Researcher: Let's start with the surface. What does the binder cover on this target?

Modeller: The target is the transcriptional regulator MntR from Alphaproteobacteria, a family known for responding to manganese; the sequence here may be only one domain. The covered surface is mostly helical and mixed in character: greasy patches of alanine, leucine, isoleucine, phenylalanine and methionine, interrupted by acidic and basic side chains and a histidine. The binder is a 66-residue minibinder that lays two helices across it. Everything we discuss is computed: a structure prediction model's interface score, not a laboratory assay, decides how each variant ranks, and whether any of them really binds is unknown.

Researcher: Here are the two starting sequences.
Target: MGRHRLRHDVANRHDDRSAGTAVSELTGAARRAAAFRRMRDAQRTEVAEDYVELIGDLIAETGEARLTDLSEHLGVSHATAAKVVQRLQREGLVESRPYRSIFLTEDGAAVAAMSRDRHRIVHEFLRALGVSELNAEADAEGIEHHVSQETLDALARLTRKLAKS
Starting binder: RRRRRRRRSRRRRRLRRRFYAFERMYEILQRVLEKNGNDPEIRRILEEIIRTFERWIEFFAFALRQ

Co-folded model of the target and the binder:
């Protein structure tokens, strides 16, 4: 287990235990509510970005994106994919009509481009530090939707500084 | 239903993968700080990023226990 700083199995360096435990008890309900809200918001953003990115990829690769394509690539039901596309249309990211191809709006294309750029920034940082291509790809996917643009800019700056060393 | 059970299992798997990705990055960031922490600009940036990752790791650990 590579969780040296966050090891739960021993808990001997956890938090100088007494202080951390007391604080947790006082704010437990508030912390739980905030955690679930943060998770829900992050997942909504991740889903939206995954969809617009895939729609853009399908259009570039095959000339069109259809609901069936999204369902197949993402491993979700037609009903689930339709619900997400409907939301994206309300948000101004796609245009969709029954039995027609799905298109990105200008805003949707911008979101897709930003998502690809976020992936690249995290991926390049990890590669610069010697992380394997396979792990850098997987780790970038796991991280990119959960960090702010400010954090991404900081990672890009670090990559440039480390390349100069 | 069966579909709901499969979705919950996939969600937990995704959550676990994110947790591990954040932990790996956290360890990497600590090593970068150790090697380069004498540069005040690098140290400031890294310490902020590390705090952000600590919060996410705690959040993922909490969510996985639910």
């Amino acid at each position: 287990m590579g969780r040296h700083r966050l090891r739960h199995d021993v808990a001997n360096r956890h938090d100088d235990r007494s202080a951390g435990t007391a604080v947790s008890e006082l704010t437990g309900a508030a912390r739980r509510a905030a955690a679930f809200r943060r998770m829900r918001d992050a997942q909504r953003t991740e889903v939206a970005e995954d969809y617009v990115e895939l729609i853009g990829d399908l259009i570039a690769e095959t000339g069109e994106a259809r609901l069936t394509d999204l369902s197949e690539h993402l491993g979700v039901s037609h009903a689930t994919a339709a619900k997400v596309v409907q939301r994206l249309q309300r948000e101004g990211l796609v245009e969709s009509r029954p039995y027609r191809s799905i298109f990105l709006t200008e805003d949707g294309a911008a979101v897709a481009a930003m998502s690809r750029d976020r992936h690249r920034i995290v991926h390049e940082f990890l590669r610069a530090l010697g992380v394997s291509e396979l792990n850098a790809e997987a780790d970038a996917e796991g991280i990119e939707h959960h960090v702010s643009q400010e954090t991404l800019d900081a990672l890009a700056r670090l990559t440039r500084k480390l390349a100069k060393s | 239903r069966r579909r709901r059970r499969r979705r919950r299992s996939r969600r937990r798997r995704r959550l676990r993968r994110r947790f591990y990705a954040f932990e790996r990055m956290y360890e990497i960031l600590q090593r970068v700080l150790e090697k380069n922490g004498n540069d005040p600009e690098i140290r400031r940036i890294l310490e902020e990023i590390i705090r952000t990752f600590e919060r996410w790791i705690e959040f993922f650990a909490f969510a996985l226990r639910q």

Researcher: The first variant carries two mutations, R14Y on helix 1 and A63L on helix 2. How does it compare with the starting design?

Modeller: It ranks higher, so both mutations enter the working design. The binder's R14 only grazes the target's Q43, whereas Y14 packs against Q43 and hydrogen-bonds to the target's E46 and H146. A63 has no steady partner; L63 reaches the target's A35, F36 and M39. A likely reason is that tyrosine, both aromatic and polar, suits a polar patch, while leucine suits a greasy one. The two changes came together, so the credit can't be divided.

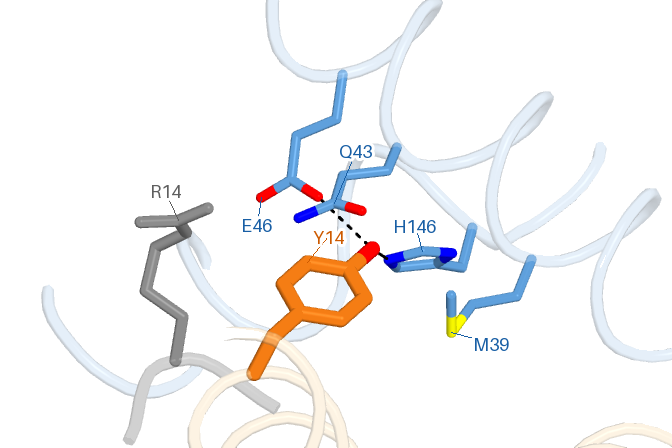
R14Y on the binder, old side chain gray and new one orange, with target residues M39, Q43, E46 and H146 in blue. Only one of the repeated predictions is pictured each time, with dashes for its possible hydrogen bonds; the text follows the consensus of the predictions, so the two can differ.

Researcher: Next come three mutations: R24K and M25Y on helix 1, and E48Q on helix 2. Does the charge swap matter?

Modeller: This variant ranks higher too, and all three mutations are kept. K24 holds the same salt bridge to the target's D139 that R24 had, so little changes there. M25 sits on the target's F125, L126 and I143; Y25 covers L126, L129, V131, D139 and I143, and adds a hydrogen bond to D139. E48 was a negative charge close to the target's E150, and neutral Q48 removes that clash, which probably helps. Which mutation matters most stays open.

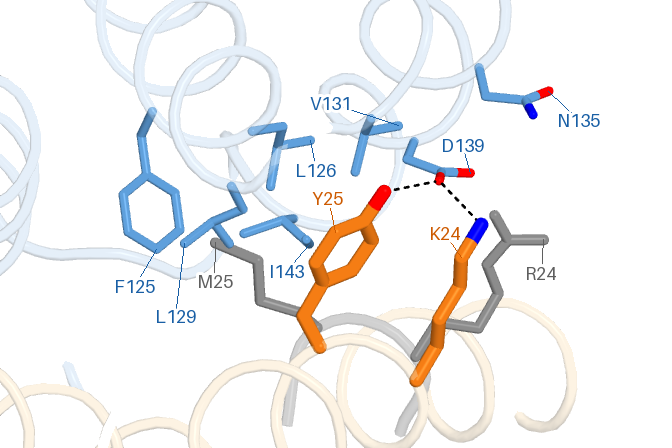
M25Y and R24K on the binder, beside target residues F125, L126, L129, V131, N135, D139 and I143.

Researcher: Now three on helix 2: I42W, F59G and F62P.

Modeller: The variant ranks lower, and the working design stands. W42 gains ground, touching the target's L158 and L162 as well as K161, which I42 already met. F59, though, packs on the target's A35, R38 and M39, and G59 leaves only a backbone hydrogen bond to R38. P62 keeps R31 and R32 but loses A35. The loss of two aromatic side chains probably outweighs the wider tryptophan contact, though the three changes aren't separated.

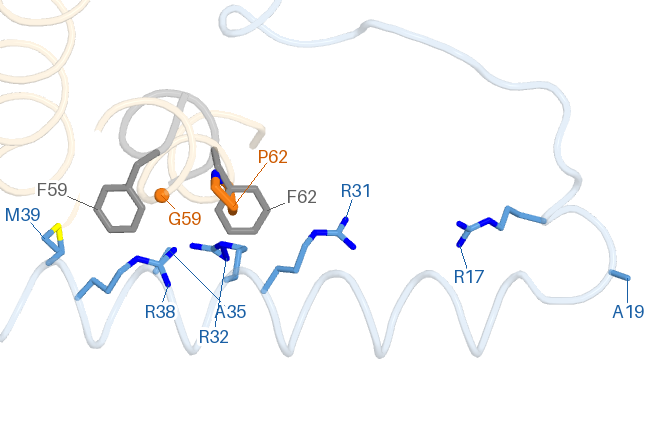
F62P and F59G on the binder, with target residues R17, A19, R31, R32, A35, R38 and M39.

Researcher: What about K24E and I28M on helix 1, together with I49V on helix 2?

Modeller: That one ranks far lower and is dropped. K24 pairs with the target's D139; E24 has no steady partner, and a negative charge is an unlikely match for an acidic residue. M28 keeps I28's contact with the target's L129 and adds V131. V49, a smaller side chain, holds only the target's L155, where I49 also packs on F125, A154 and L158. The charge reversal and the lost packing both look costly, but they can't be told apart here.

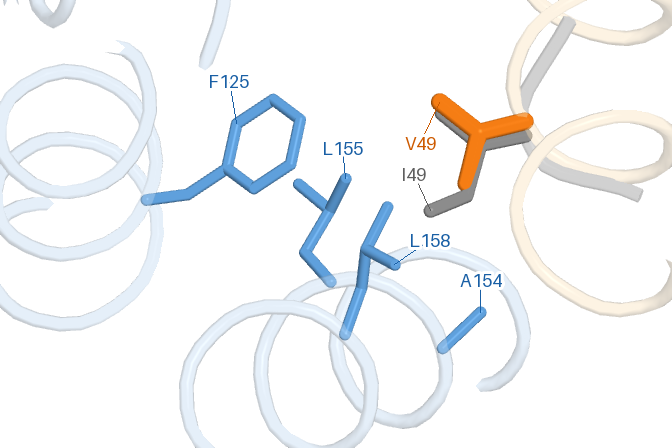
I49V on the binder, with target residues F125, A154, L155 and L158.

Researcher: And R11W with Y25E on helix 1, plus E41N on helix 2?

Modeller: Again far lower, and the binder's predicted pose shifts, so the working design is unchanged. E25 brings a negative charge up to the target's D139 in place of Y25's hydrogen bond, and its packing shrinks to D139 and G142. That repulsion is a plausible cause. N41 lies loosely near the target's L158, without E41's packing on K161. W11 trades the target's F36 for R40 while keeping M39. With the whole pose moving, no single mutation can be blamed.

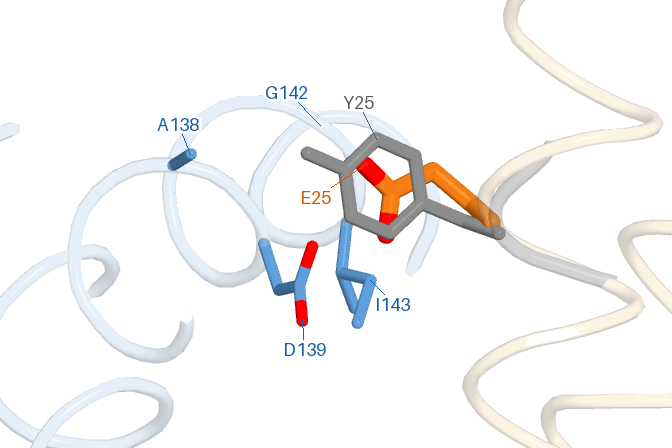
Y25E on the binder, the old binder laid onto the new pose, with target residues A138, D139, G142 and I143.

Researcher: Suppose R11M and I28L go into helix 1 and F59P into helix 2.

Modeller: The ranking falls far below the working design, which is retained. M11 keeps R11's contacts with the target's F36 and M39 and adds R40, and L28 still packs on the target's L129. The clear loss is at position 59, where proline finds no steady partner in place of the aromatic ring on A35, R38 and M39. That missing contact is the likeliest explanation, though the variant doesn't isolate it.

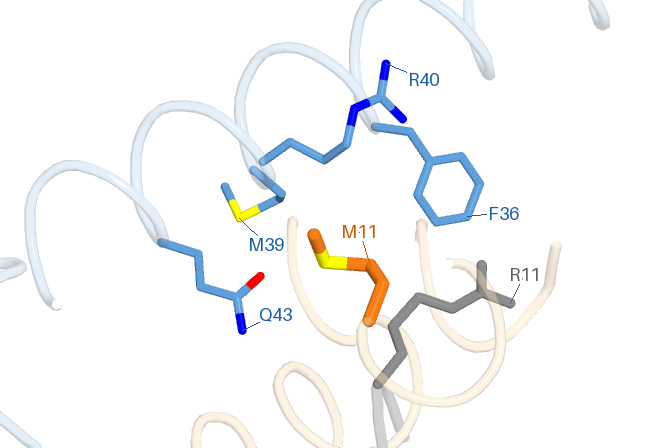
R11M on the binder, with target residues F36, M39, R40 and Q43.

Researcher: The next set is R18S and F22Y on helix 1, with L63R on helix 2.

Modeller: It ranks lower, with another shift of pose, and none of it is carried forward. R18 has a salt bridge to the target's E46 and contacts with G142 and H146; S18 is left with one hydrogen bond to the backbone of G142. Y22 stays on the target's I143 and H146 and gains a hydrogen bond to the backbone of I143. R63 loses the target's A35, F36 and M39 altogether. A charged side chain probably fits that greasy patch poorly, but R18S may contribute as well.

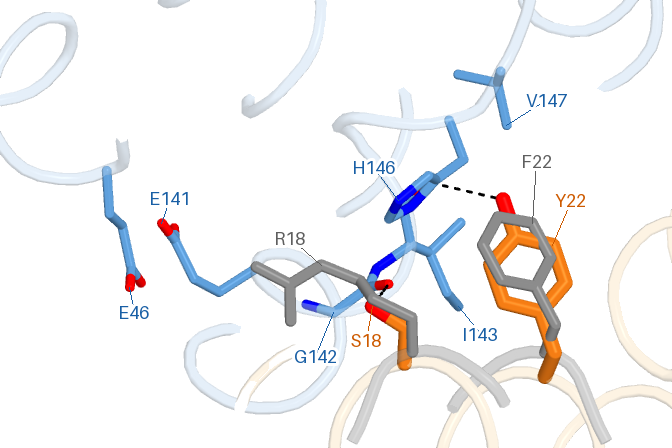
F22Y and R18S on the binder, with target residues E46, E141, G142, I143, H146 and V147.

Researcher: Here is a set confined to helix 2: I42F, L46I and L63Y.

Modeller: Lower than the working design, which stays in place. F42 spreads from the target's K161 onto L158 and L162, and I46 keeps L46's contact with L158. Y63 still packs on the target's A35 and M39 but no longer on F36. Most of the contacts survive, so they don't really account for the drop.

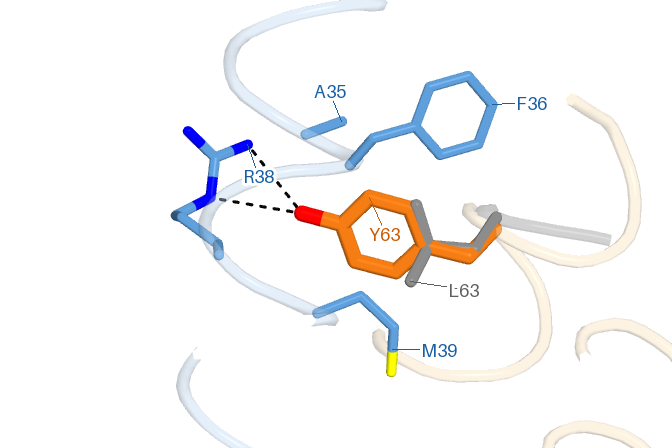
L63Y on the binder, with target residues A35, F36, R38 and M39.

Researcher: Then N36Y, near the end of helix 1, with Q48E and F62L on helix 2?

Modeller: This also ranks lower, so the mutations are left out. Y36 does pack on the target's L162 and S165, where N36 only brushes L162. E48 forms a salt bridge with the target's R157 but puts a negative charge back beside E150. L62 holds R31 alone, while F62 also covers R32 and A35. The smaller, non-aromatic side chain at 62 and the like charges at 48 are both reasonable suspects.

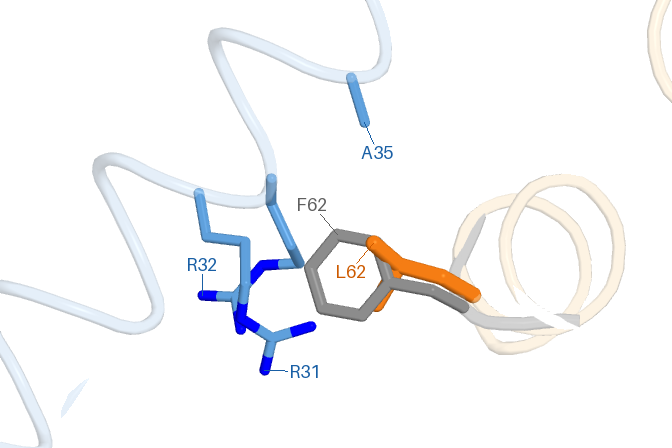
F62L on the binder, with target residues R31, R32 and A35.

Researcher: R11M comes back, now with A21I on helix 1 and T52A on helix 2. What happens?

Modeller: The variant ranks higher, and all three mutations join the working design. M11 packs on the target's F36 and M39, as R11 did, and adds Q43. A21 only skims the target's G142 and I143, while I21 packs firmly on I143; a larger nonpolar side chain meeting another is a sensible gain. A52 gives up most of T52's contact with the target's T151. Nearby, Y14 picks up M39 and H146. The earlier fall of a variant with R11M can't be pinned on that mutation, and neither can this rise.

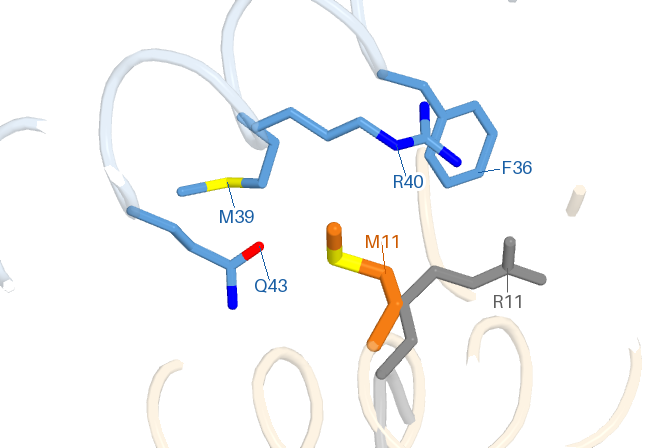
R11M on the binder, with target residues F36, M39, R40 and Q43.

Researcher: Position 11 again: M11H, with R18L on the same helix and A52G on helix 2.

Modeller: It ranks lower, and the working design doesn't change. H11 is only loosely near the target's Q43 and gives up F36 and M39. L18 still packs on the target's H146 but loses the salt bridge to E46 and the hydrogen bonds to H146 and the backbone of G142. G52 has no steady partner. Losing R18's charge may hurt, but three changes at once leave that unsettled.

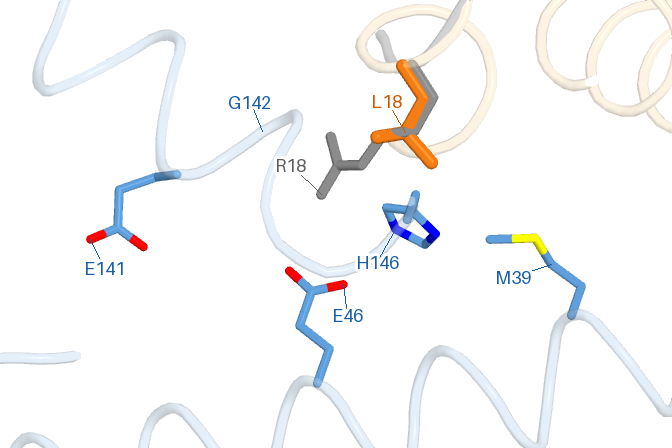
R18L on the binder, with target residues M39, E46, E141, G142 and H146.

Researcher: What if M11 is stripped back completely, as M11G, alongside F53L on helix 2?

Modeller: The rank is essentially unchanged, and the working design is kept as it is. G11 drops the target's F36, M39 and Q43, and L53 loses F53's contact with the target's I143. Elsewhere, the binder's I49 gains F125 and A52 gains T151. The contacts don't explain such an even result beyond suggesting that neither lost side chain is critical in the model.

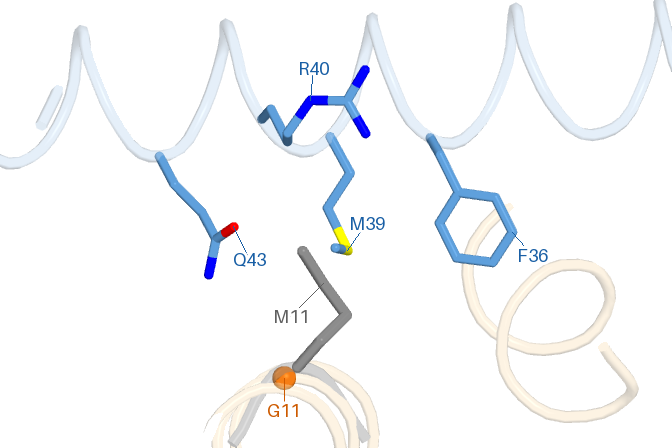
M11G on the binder, with target residues F36, M39, R40 and Q43.

Researcher: Next is V32K on helix 1, with W56F and L63V on helix 2.

Modeller: No real difference in rank, so these mutations aren't adopted. K32 packs on the target's L129, which V32 only grazes. F56 keeps W56's packing on the target's H146 and adds V147, but loses the hydrogen bond to the backbone of H146. V63 holds the same A35, F36 and M39 as L63. Similar nonpolar character at 63 and a retained aromatic at 56 fit the level result.

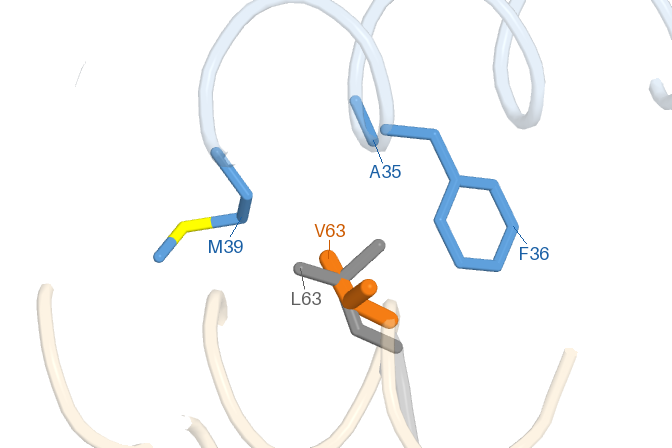
L63V on the binder, with target residues A35, F36 and M39.

Researcher: Could a charge work at position 59? The variant is L15A on helix 1 with Q48N and F59D on helix 2.

Modeller: It ranks lower, and the working design holds. D59 does form a salt bridge with the target's R38, but it gives up F59's packing on A35 and M39. A15 loses L15's contact with M39, and the shorter N48 loses Q48's hydrogen bond to the target's R157. The new charge pair probably doesn't repay the lost greasy contact, although the other two losses cloud the picture.

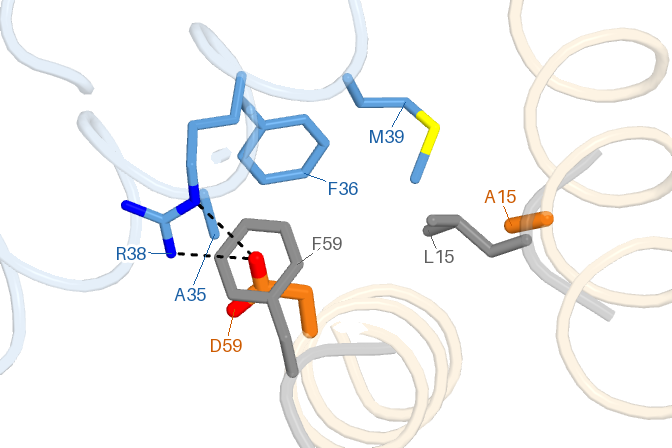
F59D and L15A on the binder, with target residues A35, F36, R38 and M39.

Researcher: F22L and V32S on helix 1, and Q48N again on helix 2?

Modeller: Lower once more, with nothing carried forward. F22 packs on the target's I143 and H146, and L22 keeps neither, perhaps because it is smaller and lacks the aromatic ring. S32 is as marginal as V32 beside the target's L129. N48 again misses the hydrogen bond to R157, so positions 22 and 48 share the suspicion.

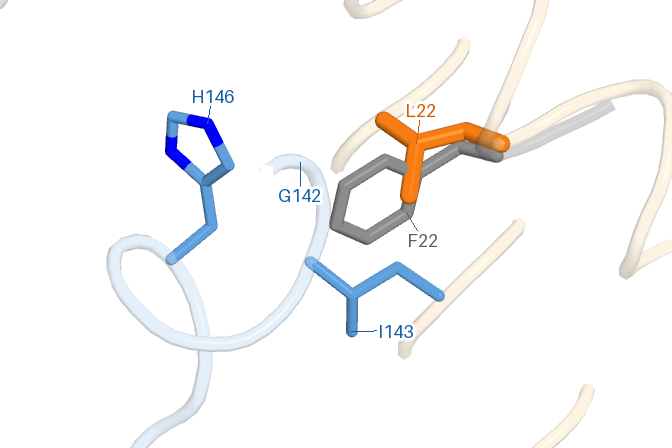
F22L on the binder, with target residues G142, I143 and H146.

Researcher: Now R18V on helix 1 with F60A on helix 2. Both look like sizeable cuts.

Modeller: They are, yet the variant ranks about level with the working design, which remains the reference. V18 keeps only the packing on the target's H146, without R18's salt bridge to E46 or its hydrogen bonds. A60 loses the target's M39 and H146. Small gains appear elsewhere, such as I21 on D139 and F22 on V147, but the contacts don't clearly explain why so much can go at so little predicted cost.

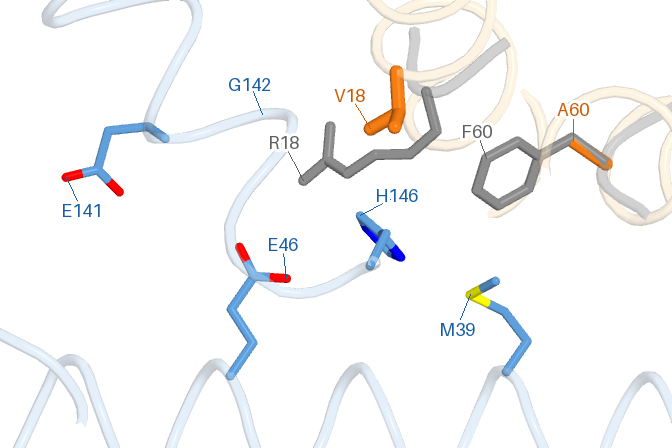
R18V and F60A on the binder, with target residues M39, E46, E141, G142 and H146.

Researcher: And Y25L on helix 1 with F59E and L63Y on helix 2?

Modeller: This variant ranks lower and is set aside. L25 touches only the target's L126, while Y25 also covers L129, V131, D139 and I143 and hydrogen-bonds to D139. E59 forms a salt bridge with the target's R38 and keeps M39, but loses A35. Y63 keeps F36 and M39, also without A35. Leucine can't replace tyrosine's polar contact with D139, which is a likely part of the drop.

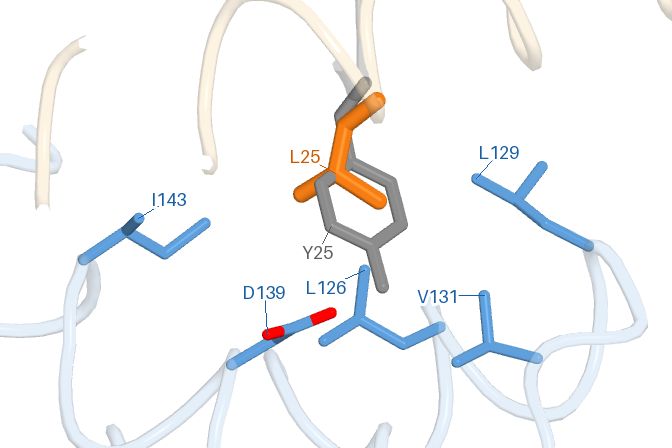
Y25L on the binder, with target residues L126, L129, V131, D139 and I143.

Researcher: Two on helix 1: L29I and V32E.

Modeller: The rank stays level, and the working design is left alone. I29 keeps the target's F125 but loses L129, while E32 packs on L129 where V32 barely did. One nonpolar side chain replacing another of the same size is a mild change, which agrees with the flat outcome.

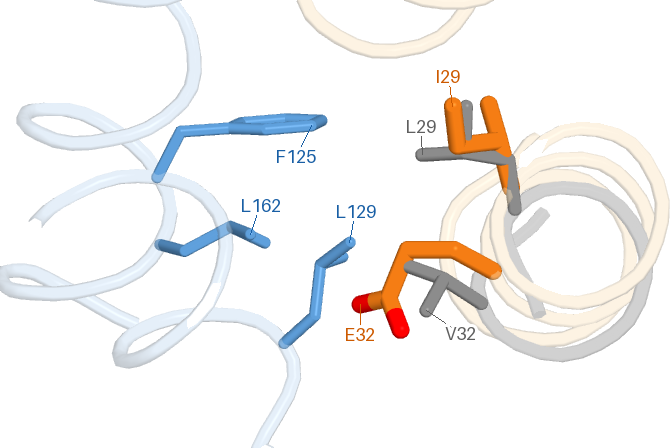
L29I and V32E on the binder, with target residues F125, L129 and L162.

Researcher: And R18S on helix 1, with A52L and F60Y on helix 2?

Modeller: It ranks lower, so the working design survives again. S18 is only loosely near the target's H146, and the salt bridge to E46 is gone. L52 packs on the target's T151, and Y60 keeps M39 and swaps its packing on H146 for a hydrogen bond. The shift from a charged R18 to a small serine is a candidate, but R18V ranked level in other company, so the cause stays uncertain.

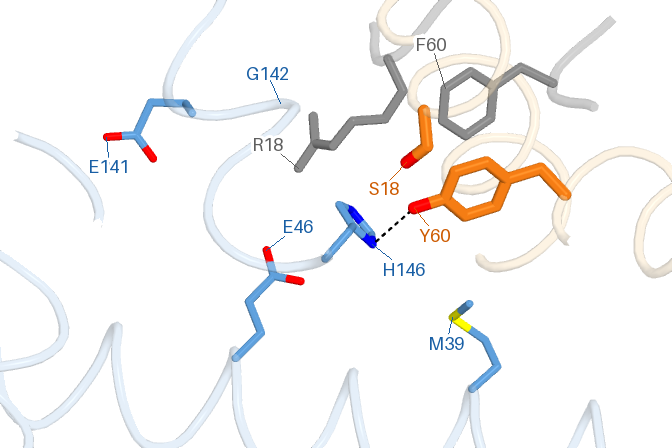
R18S and F60Y on the binder, with target residues M39, E46, E141, G142 and H146.

Researcher: So which design finishes on top?

Modeller: The one that took in R11M, A21I and T52A, on top of R14Y, A63L, R24K, M25Y and E48Q. It ranks far higher than the starting design, and its predicted interface is confident.
Final binder: RRRRRRRRSRMRRYLRRRFYIFEKYYEILQRVLEKNGNDPEIRRILEQIIRAFERWIEFFAFLLRQ

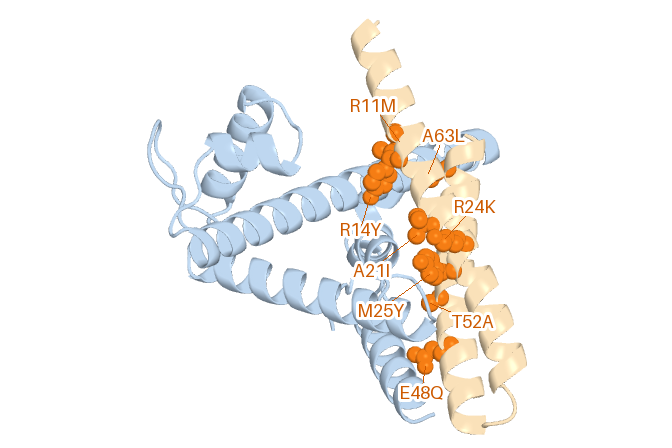
The whole final complex, target pale blue and binder pale orange, with side chains that differ from the start as orange spheres.

Researcher: What does this target want from a binder, then?

Modeller: The predictions favor nonpolar side chains against the target's A35, F36 and M39. An aromatic at 59 looks valuable, since G, P, D and E there all appear in variants that rank lower, always with other changes. At 63, L or V seems to serve, while R and Y come only with lower ranks.

Around the target's D139, they favor a positive charge at 24 and a tyrosine at 25. Acidic residues at either position belong to variants that fall far, so negative charge is best avoided there. Y14 suits the polar group of Q43, E46 and H146, though no other replacement is tried once it is in place. I21 and F22 cover the target's I143, and both F22 replacements come with lower ranks.

On helix 2, I45, L46 and I49 supply nonpolar contact to the target's A154, L155 and L158, and E41 offers a negative charge to K161. At 48, a neutral glutamine avoids crowding E150 and can reach R157; E and N there appear only in variants that rank lower.

Some contacts look more expendable. M11G with F53L, and R18V with F60A, each leave the rank about level, so a visible contact isn't proof of a needed one. Position 32 is also tolerant, with K and E both in level variants. Because nearly every lesson comes from mutations made together, single changes at 24, 25, 59 and 63 would be the clearest next test.